Minibinder variants against a bacterial class II aldolase-like protein

The surface covered by this binder is made mostly of loops, with lysines, acidic residues and a few hydrophobic side chains lying close together. It belongs to a bacterial class II aldolase/adducin N-terminal domain-containing protein, and the binder is a helical miniprotein of 69 residues. All structures and effects on binding described here were computed, not measured.

Target sequence: MLMEKERRLLVEYGQKLITSGLTRGTGGNLSIFSREEKLMAITPTGMDYFKTKLEDIVVMNLKGKIVDGNRMPSSEYEMHKIFYENREDINAIIHAHTVYATTLACLNWDLPPVHYLVALAGHNVRCAKYATYGTKELAENALDAMKDRRAVILANHGLLAGANDLLNAFNIAEEIEYCSEIYCRVKSIGDPVILQKEEMDLMVEKFKTYGQKREN

Starting binder sequence: LTRLERLRLELARLDRAHERFEVRVEAKNDRAAGRGGLSLAERRAQVAYYRDYYRRRAAIRRQMREAAQ

Predicted structure:
């Protein structure tokens, strides 16, 4: 089975989107890219994550052709593909309609560094310009807004996170959703104290080595 | 020719045949657009081709890694 290991991870992490509370229903989509084979494995459109099996995962090439599978891919596959074409540091993407990041999306707000965990994505998380889901315009807007970042808020839509592997992309999505919740709650109570650029420079650097090596 | 050199030639021939197929696929997809896209049978045929191509390609590349050891 082409990309069988990646398909197993996508099935597992698709279910984790639901059990972790990041998404509800069939919203969202996940993908993993093999740079060696130039193939993307992506979740199918409109399927229940707990009913999705390995054979339901769709394998596509970078020309948008279905390589394996009888299912239609996520209608948002262009938004995943564009990152694999343009970002060598991104090999996995998670997209979800998380409650708090989507709250910011519906305000068209960036997420400032209200918490040091924002540094998992970069100095902040930008809100990309609105475009209709499933379009190349949305993919282009997401790529533009995610420059030098590992996450982006999509105006009136949701959250997207990317990383070198699916585990890290999922962790970024979880922490950025947590930071988005904190930001929403702070804005309801008072004026947030935003971390300075210099502290975020330090924190971004610290997270480059966090959890990557065993202590020697 | 060494085993690795033979495998490189085999991969190159496979990739060139694939490039020719891609030209035919593009022409077929363009014709199908006027009737709402590919039929189920046409889609299945294209998927079967791509699956076979990528399986063959992966097998050749695995053998190349083994030959390089």
């Amino acid at each position: 089975m082409l990309m069988e290991k990646e398909r197993r991870l996508l099935v597992e992490y698709g279910q984790k989107l639901i059990t972790s509370g990041l998404t509800r229903g069939t919203g969202g989509n996940l993908s993993i890219f093999s740079r060696e084979e130039k193939l993307m494995a992506i979740t199918p459109t409109g399927m229940d994550y707990f009913k999705t099996k390995l054979e339901d995962i769709v394998v596509m090439n970078l020309k948008g052709k279905i390589v394996d599978g009888n299912r239609m891919p996520s209608s948002e596959y262009e938004m995943h593909k564009i990152f694999y074409e343009n970002r060598e540091d991104i090999n996995a993407i998670i997209h979800a309609h998380t409650v708090y990041a989507t709250t910011l999306a519906c305000l068209n707000w960036d997420l400032p560094p209200v918490h040091y965990l924002v540094a998992l994505a970069g100095h902040n998380v930008r809100c990309a310009k609105y475009a209709t889901y499933g379009t190349k315009e949305l993919a282009e807007n997401a790529l533009d807004a995610m420059k030098d970042r590992r996450a982006v808020i999509l105006a009136n839509h949701g959250l997207l996170a990317g990383a070198n592997d699916l585990l890290n992309a999922f962790n970024i999505a979880e922490e950025i959703e947590y930071c988005s919740e904190i930001y929403c709650r702070v804005k309801s109570i008072g004026d947030p104290v935003i971390l300075q650029k210099e502290e975020m420079d330090l924190m971004v650097e610290k997270f480059k080595t966090y959890g990557q090596k065993r202590e020697n | 020719l060494t085993r690795l050199e033979r495998l490189r030639l085999e991969l190159a021939r496979l990739d060139r045949a694939h490039e020719r197929f891609e030209v035919r696929v593009e022409a077929k997809n363009d014709r199908a657009a006027g009737r709402g896209g590919l039929s189920l049978a046409e889609r299945r045929a294209q998927v079967a081709y791509y699956r076979d191509y990528y399986r063959r390609r992966a097998a050749i590349r695995r053998q190349m890694r083994e030959a390089a050891q």

In the starting model, the binder's first helix offered E22 to target K63. Along its second helix, V47, Y50 and R51 met the target loop from K65 to D68, Y54 lay against target L39, N61 and V67, and R57, R61 and R65 faced target E36 and E37. Each variant was made from, and compared with, the best design at that point, called the parent.

E22D was predicted to strengthen binding and was carried forward. The shorter acid kept the salt bridge to target K63. Elsewhere, binder E26 gained a salt bridge to target K65, while binder R61 lost its packing against target E36. The benefit may therefore have been indirect.

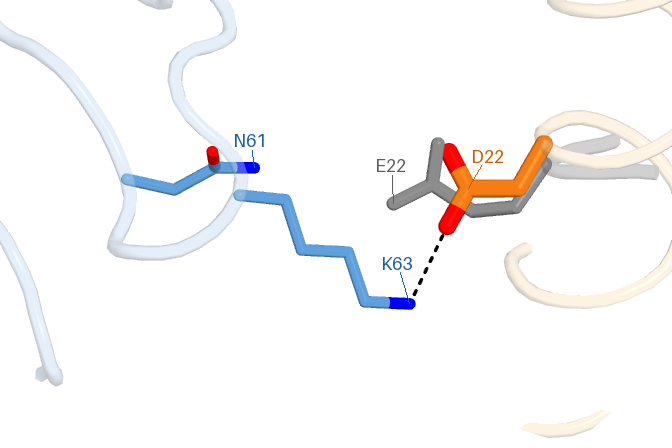
E22D beside target N61 and K63, with the old side chain gray, the new one orange and target residues blue. Each close-up shows one of several predicted models, with close polar atoms joined by dashes; the text follows the consensus of the predictions, so the two can differ.

With R55P, predicted affinity decreased sharply. Binder R55 had rested against target L2, and the variant could not be placed reliably on the target. Proline lacks the backbone NH that a helix uses for hydrogen bonding, so it probably disturbed the second helix.

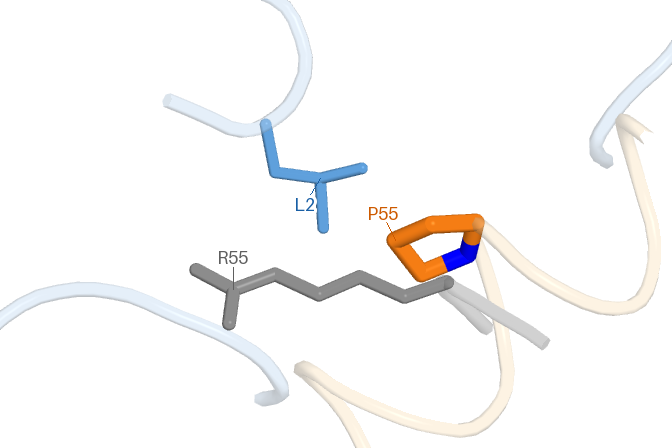
R55P near target L2.

R44E/R51E was predicted to weaken binding greatly. Binder R44 had no consistent target contact, whereas R51 lay against target D68 and formed a salt bridge with it. No dependable complex emerged. Repulsion between E51 and target D68 is a plausible cause, though the two charge reversals were not separated.

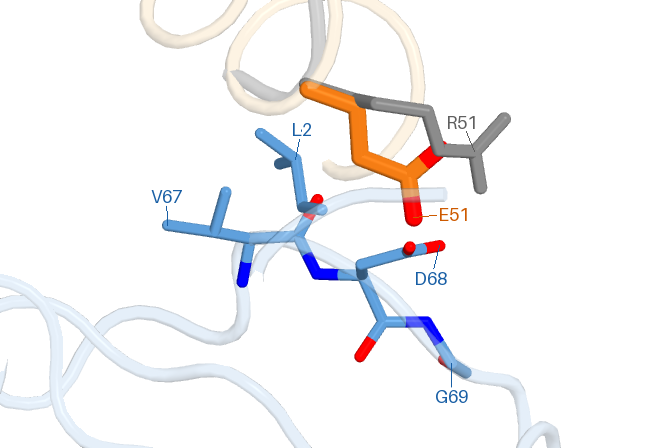
R51E laid onto the parent's pose, with target L2, V67, D68 and G69.

V47W/R51I brought a large decrease in predicted affinity. In the parent, binder V47 fitted against target I66 and D68, and R51 paired with that same aspartate. The variant's position was uncertain. Tryptophan may have been too bulky, and isoleucine cannot form a salt bridge, so either change could have contributed.

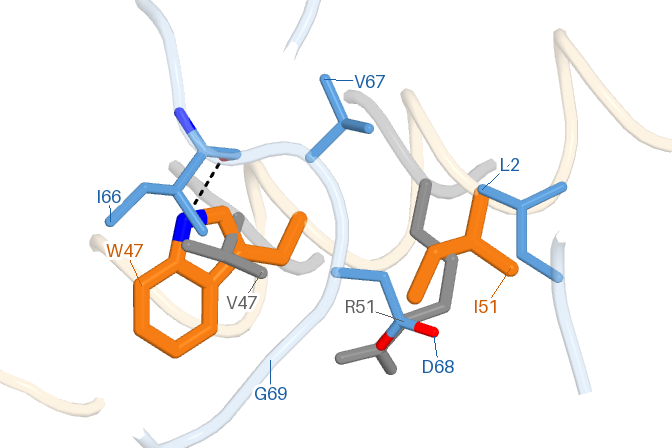
V47W/R51I with target L2 and the loop from I66 to G69.

E26A was predicted to weaken binding. Alanine gave up the salt bridge from the first helix to target K65 and made no lasting contact in its place. Binder R61 regained its packing against target E36, but this apparently did not compensate for the lost charge pair.

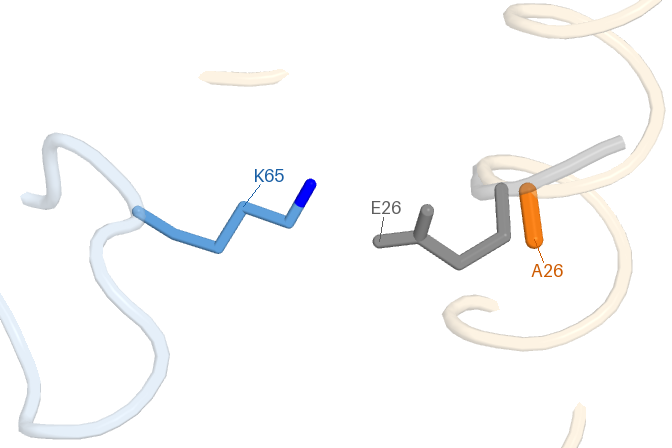
E26A near target K65.

For D22Y/A58H/R65A, predicted affinity fell steeply. Binder D22 and R65 had formed salt bridges with target K63 and E36, respectively, while binder A58 only grazed target E37. The model gave no trustworthy arrangement. Losing a charge pair on each helix could explain this, although the larger histidine may also have interfered.

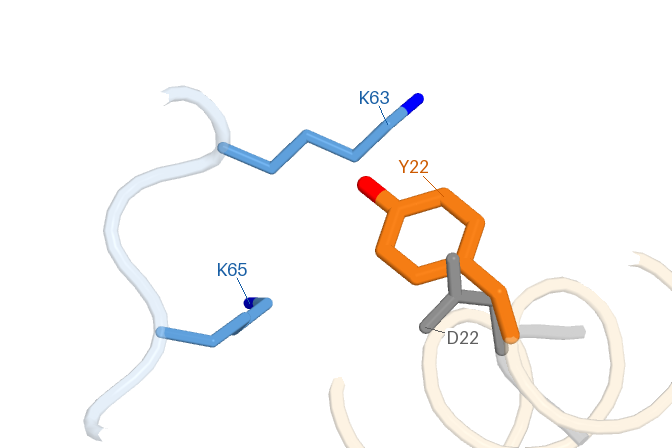
D22Y with target K63 and K65.

A58V increased predicted affinity, and this variant became the parent. Where alanine on the second helix had scarcely reached target E37, valine settled against it. A glutamate has nonpolar carbons beneath its charged tip, and a modestly larger hydrophobic side chain probably covered them better.

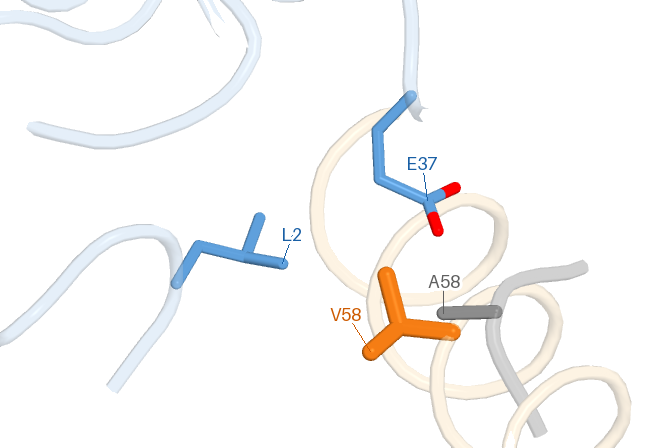
A58V beside target L2 and E37.

Y54T was predicted to weaken binding severely. The binder's tyrosine had contacted target L2, L39, N61 and V67 and donated or accepted a hydrogen bond at N61. With threonine, no clear binding mode remained, perhaps because so short a side chain could not span this largely hydrophobic patch.

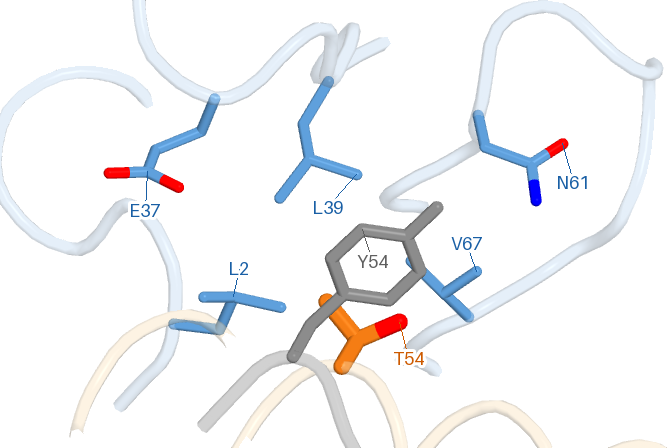
Y54T among target L2, E37, L39, N61 and V67.

R43Q left predicted affinity essentially unchanged, and the parent was retained. Neither arginine nor glutamine at this second-helix position made a persistent contact with the target, which fits the neutral result.

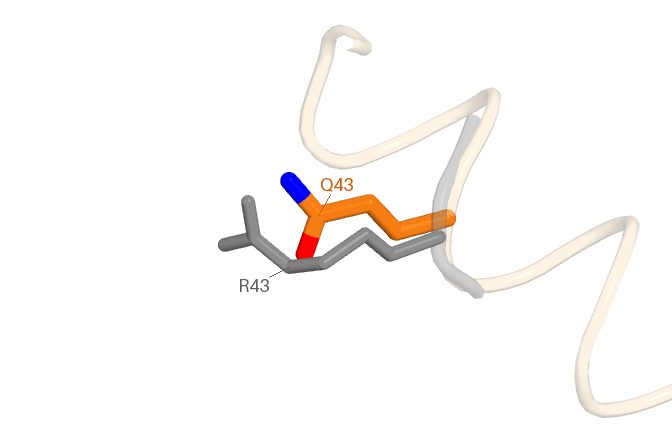
R43Q, with no target residue close enough to be drawn.

Y54L caused a large drop in predicted affinity. The tyrosine's contacts with target L2, L39, N61 and V67 gave way to a poorly defined complex. Leucine is hydrophobic but has neither a flat ring nor a hydroxyl, suggesting that hydrophobicity alone was not enough here.

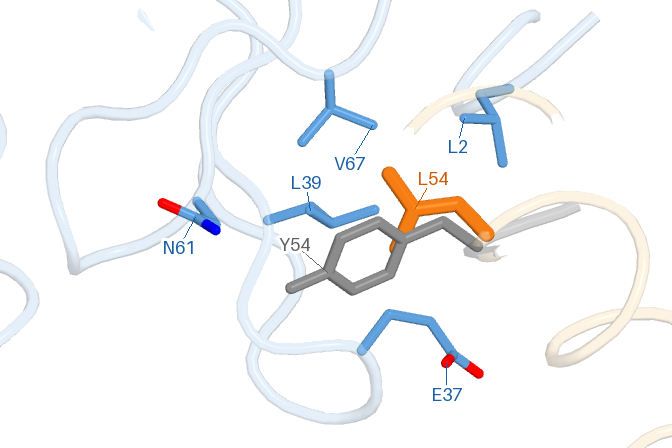
Y54L laid onto the parent's pose, with target L2, E37, L39, N61 and V67.

Y50F/R51Q/R61W was predicted to weaken binding greatly. Binder Y50 had lain across target K65 and V67. Binder R51 had made a backbone-to-backbone hydrogen bond with target V67 and a salt bridge with D68, and binder R61 had paired with target E36 and E37. The variant had no reliable placement. Removing positive charges opposite acids is a likely reason, but no single change can be blamed.

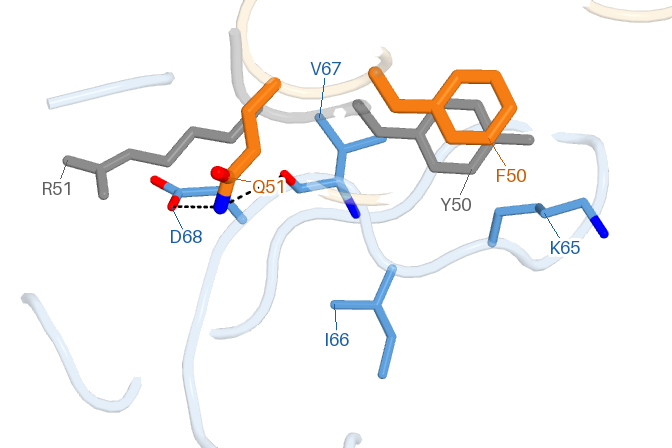
Y50F/R51Q along target K65, I66, V67 and D68.

Predicted affinity decreased sharply with R51N/Y54D/V58F. These changes replaced the binder's partner for target D68, its ring over target L39 and V67, and its valine against target E37. The new contacts could not be established, but lost charge pairing, an acid facing a hydrophobic patch and crowding by phenylalanine are all possible causes.

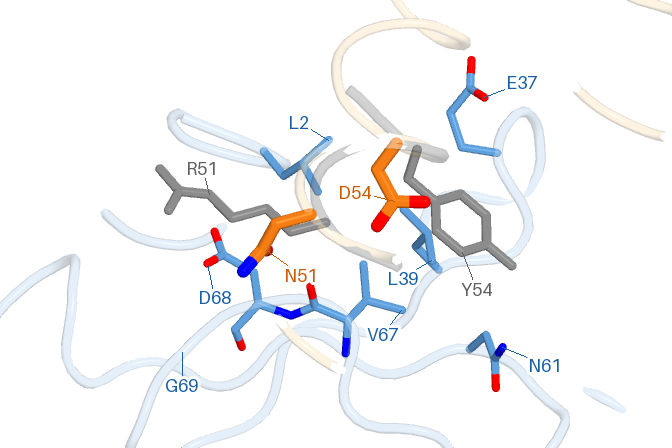
R51N/Y54D laid onto the parent's pose, with target residues including L39, N61, V67 and D68.

L38G/R51E was predicted to make binding much weaker. Binder L38 sat in a loop without regular target contact, while R51 paired with target D68. The complex was again uncertain. As with R44E/R51E, an acid opposite that aspartate is the natural suspect, although glycine may also have loosened the binder's loop.

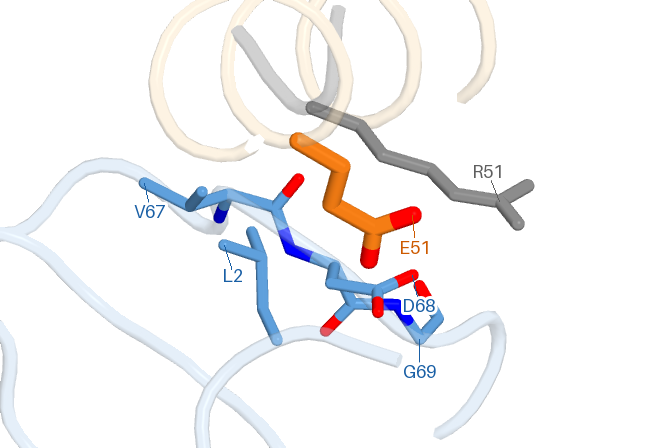
R51E from L38G/R51E laid onto the parent's pose, near target L2, V67, D68 and G69.

Y54R greatly decreased predicted affinity. No convincing interface replaced the tyrosine's contacts around target L39, N61 and V67. Arginine has length and can form hydrogen bonds, but it is charged and flexible. Together with the threonine and leucine variants, this suggests that the site suited tyrosine's combination of a rigid ring and a polar tip.

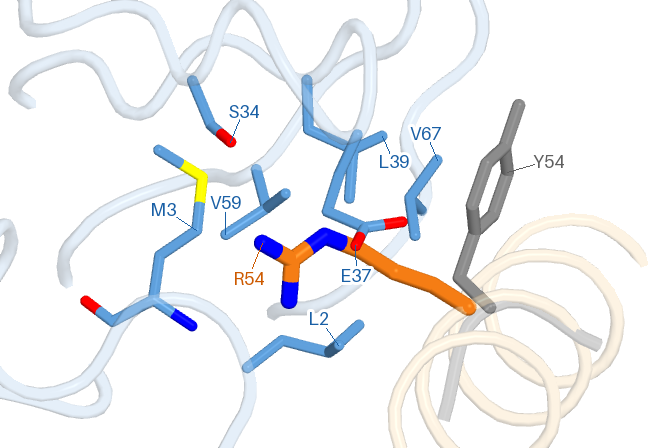
Y54R laid onto the parent's pose, with target residues including L2, E37, L39 and V67.

F21A/N29E/L40D was predicted to strengthen binding, and all three changes were kept. On the first helix, N29 had only brushed target K65, whereas E29 formed a salt bridge with it. Binder positions 21 and 40 had no sustained target contact before or after. The new charge pair is the visible explanation, but its contribution was not isolated.

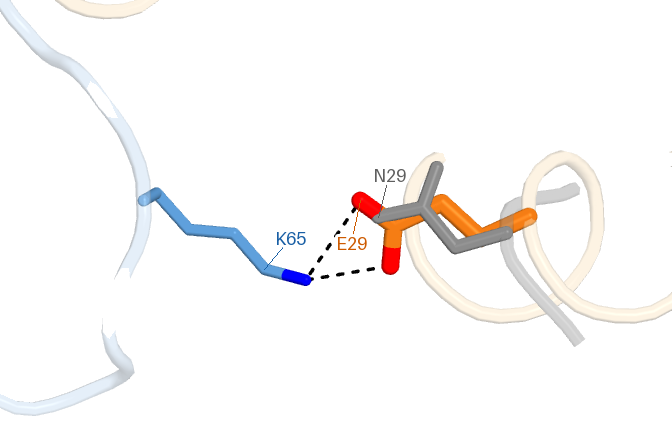
N29E near target K65.

With E26D/R55E, predicted affinity increased, giving a new parent. Binder E26 had by then only a glancing contact with target K63, but D26 formed salt bridges with both K63 and K65. Binder D22 also gained packing against target K63, and binder position 55 touched target L2 with either charge. Better pairing with the lysines may account for the gain, though the changes were tested only together.

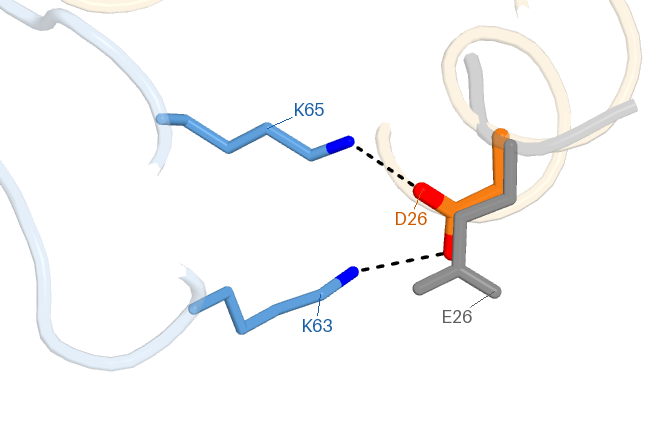
E26D with target K63 and K65.

D22Y/Y50Q/E55I was predicted to weaken binding substantially. Binder Y22 lay against target K63 and K65 but could not keep the aspartate's salt bridge. Binder Q50 retained contact with target V67 and lost K65, while binder I55 still met target L2. The salt bridge from binder D26 to target K63 and the hydrogen bond from binder Y54 to target N61 also disappeared, suggesting that the combined changes disturbed neighboring interactions.

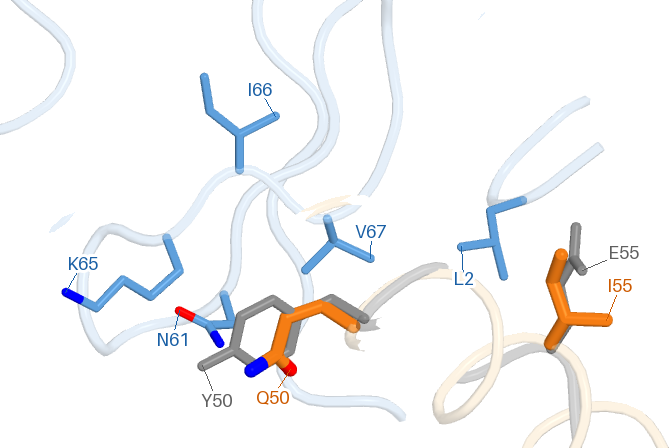
Y50Q/E55I with target L2, N61, K65, I66 and V67.

The best design overall carried F21A/E22D/E26D/N29E/L40D/R55E/A58V. Its predicted affinity was far higher than that of the start, and its interface was modelled with confidence.

Final binder sequence: LTRLERLRLELARLDRAHERADVRVDAKEDRAAGRGGLSDAERRAQVAYYRDYYERRVAIRRQMREAAQ

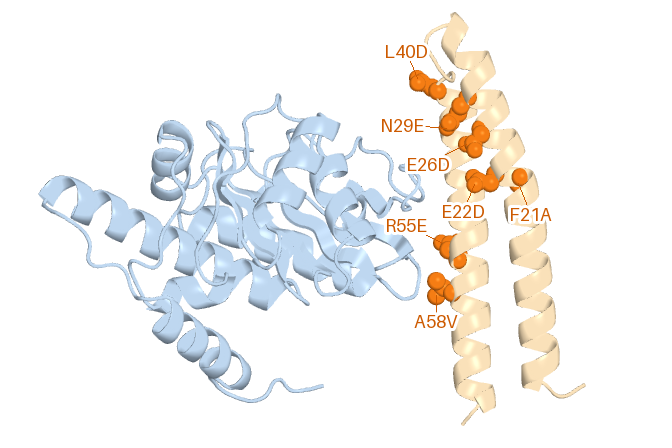
The whole final complex, with the target pale blue, the binder pale orange and side chains that differ from the start as orange spheres.

Against this target, the predictions favor a binder with an aromatic center and matching charges around it. On the first helix, that means acids at 22, 26 and 29 facing target K63 and K65, with aspartate preferred over glutamate at 22. On the second, it means tyrosine at 54 over target L2, L39, N61 and V67, and a compact hydrophobic residue such as valine at 58 against target E37.

The favored design also keeps binder V47 and Y50 along the target loop, R51 opposite target D68, and R57, R61 and R65 opposite target E36 and E37. Support for these is less direct, since R57 was never varied and the others changed only in combinations. The predictions argue against replacing binder Y54, putting proline within the second helix, and removing or reversing charges that have a partner on the target.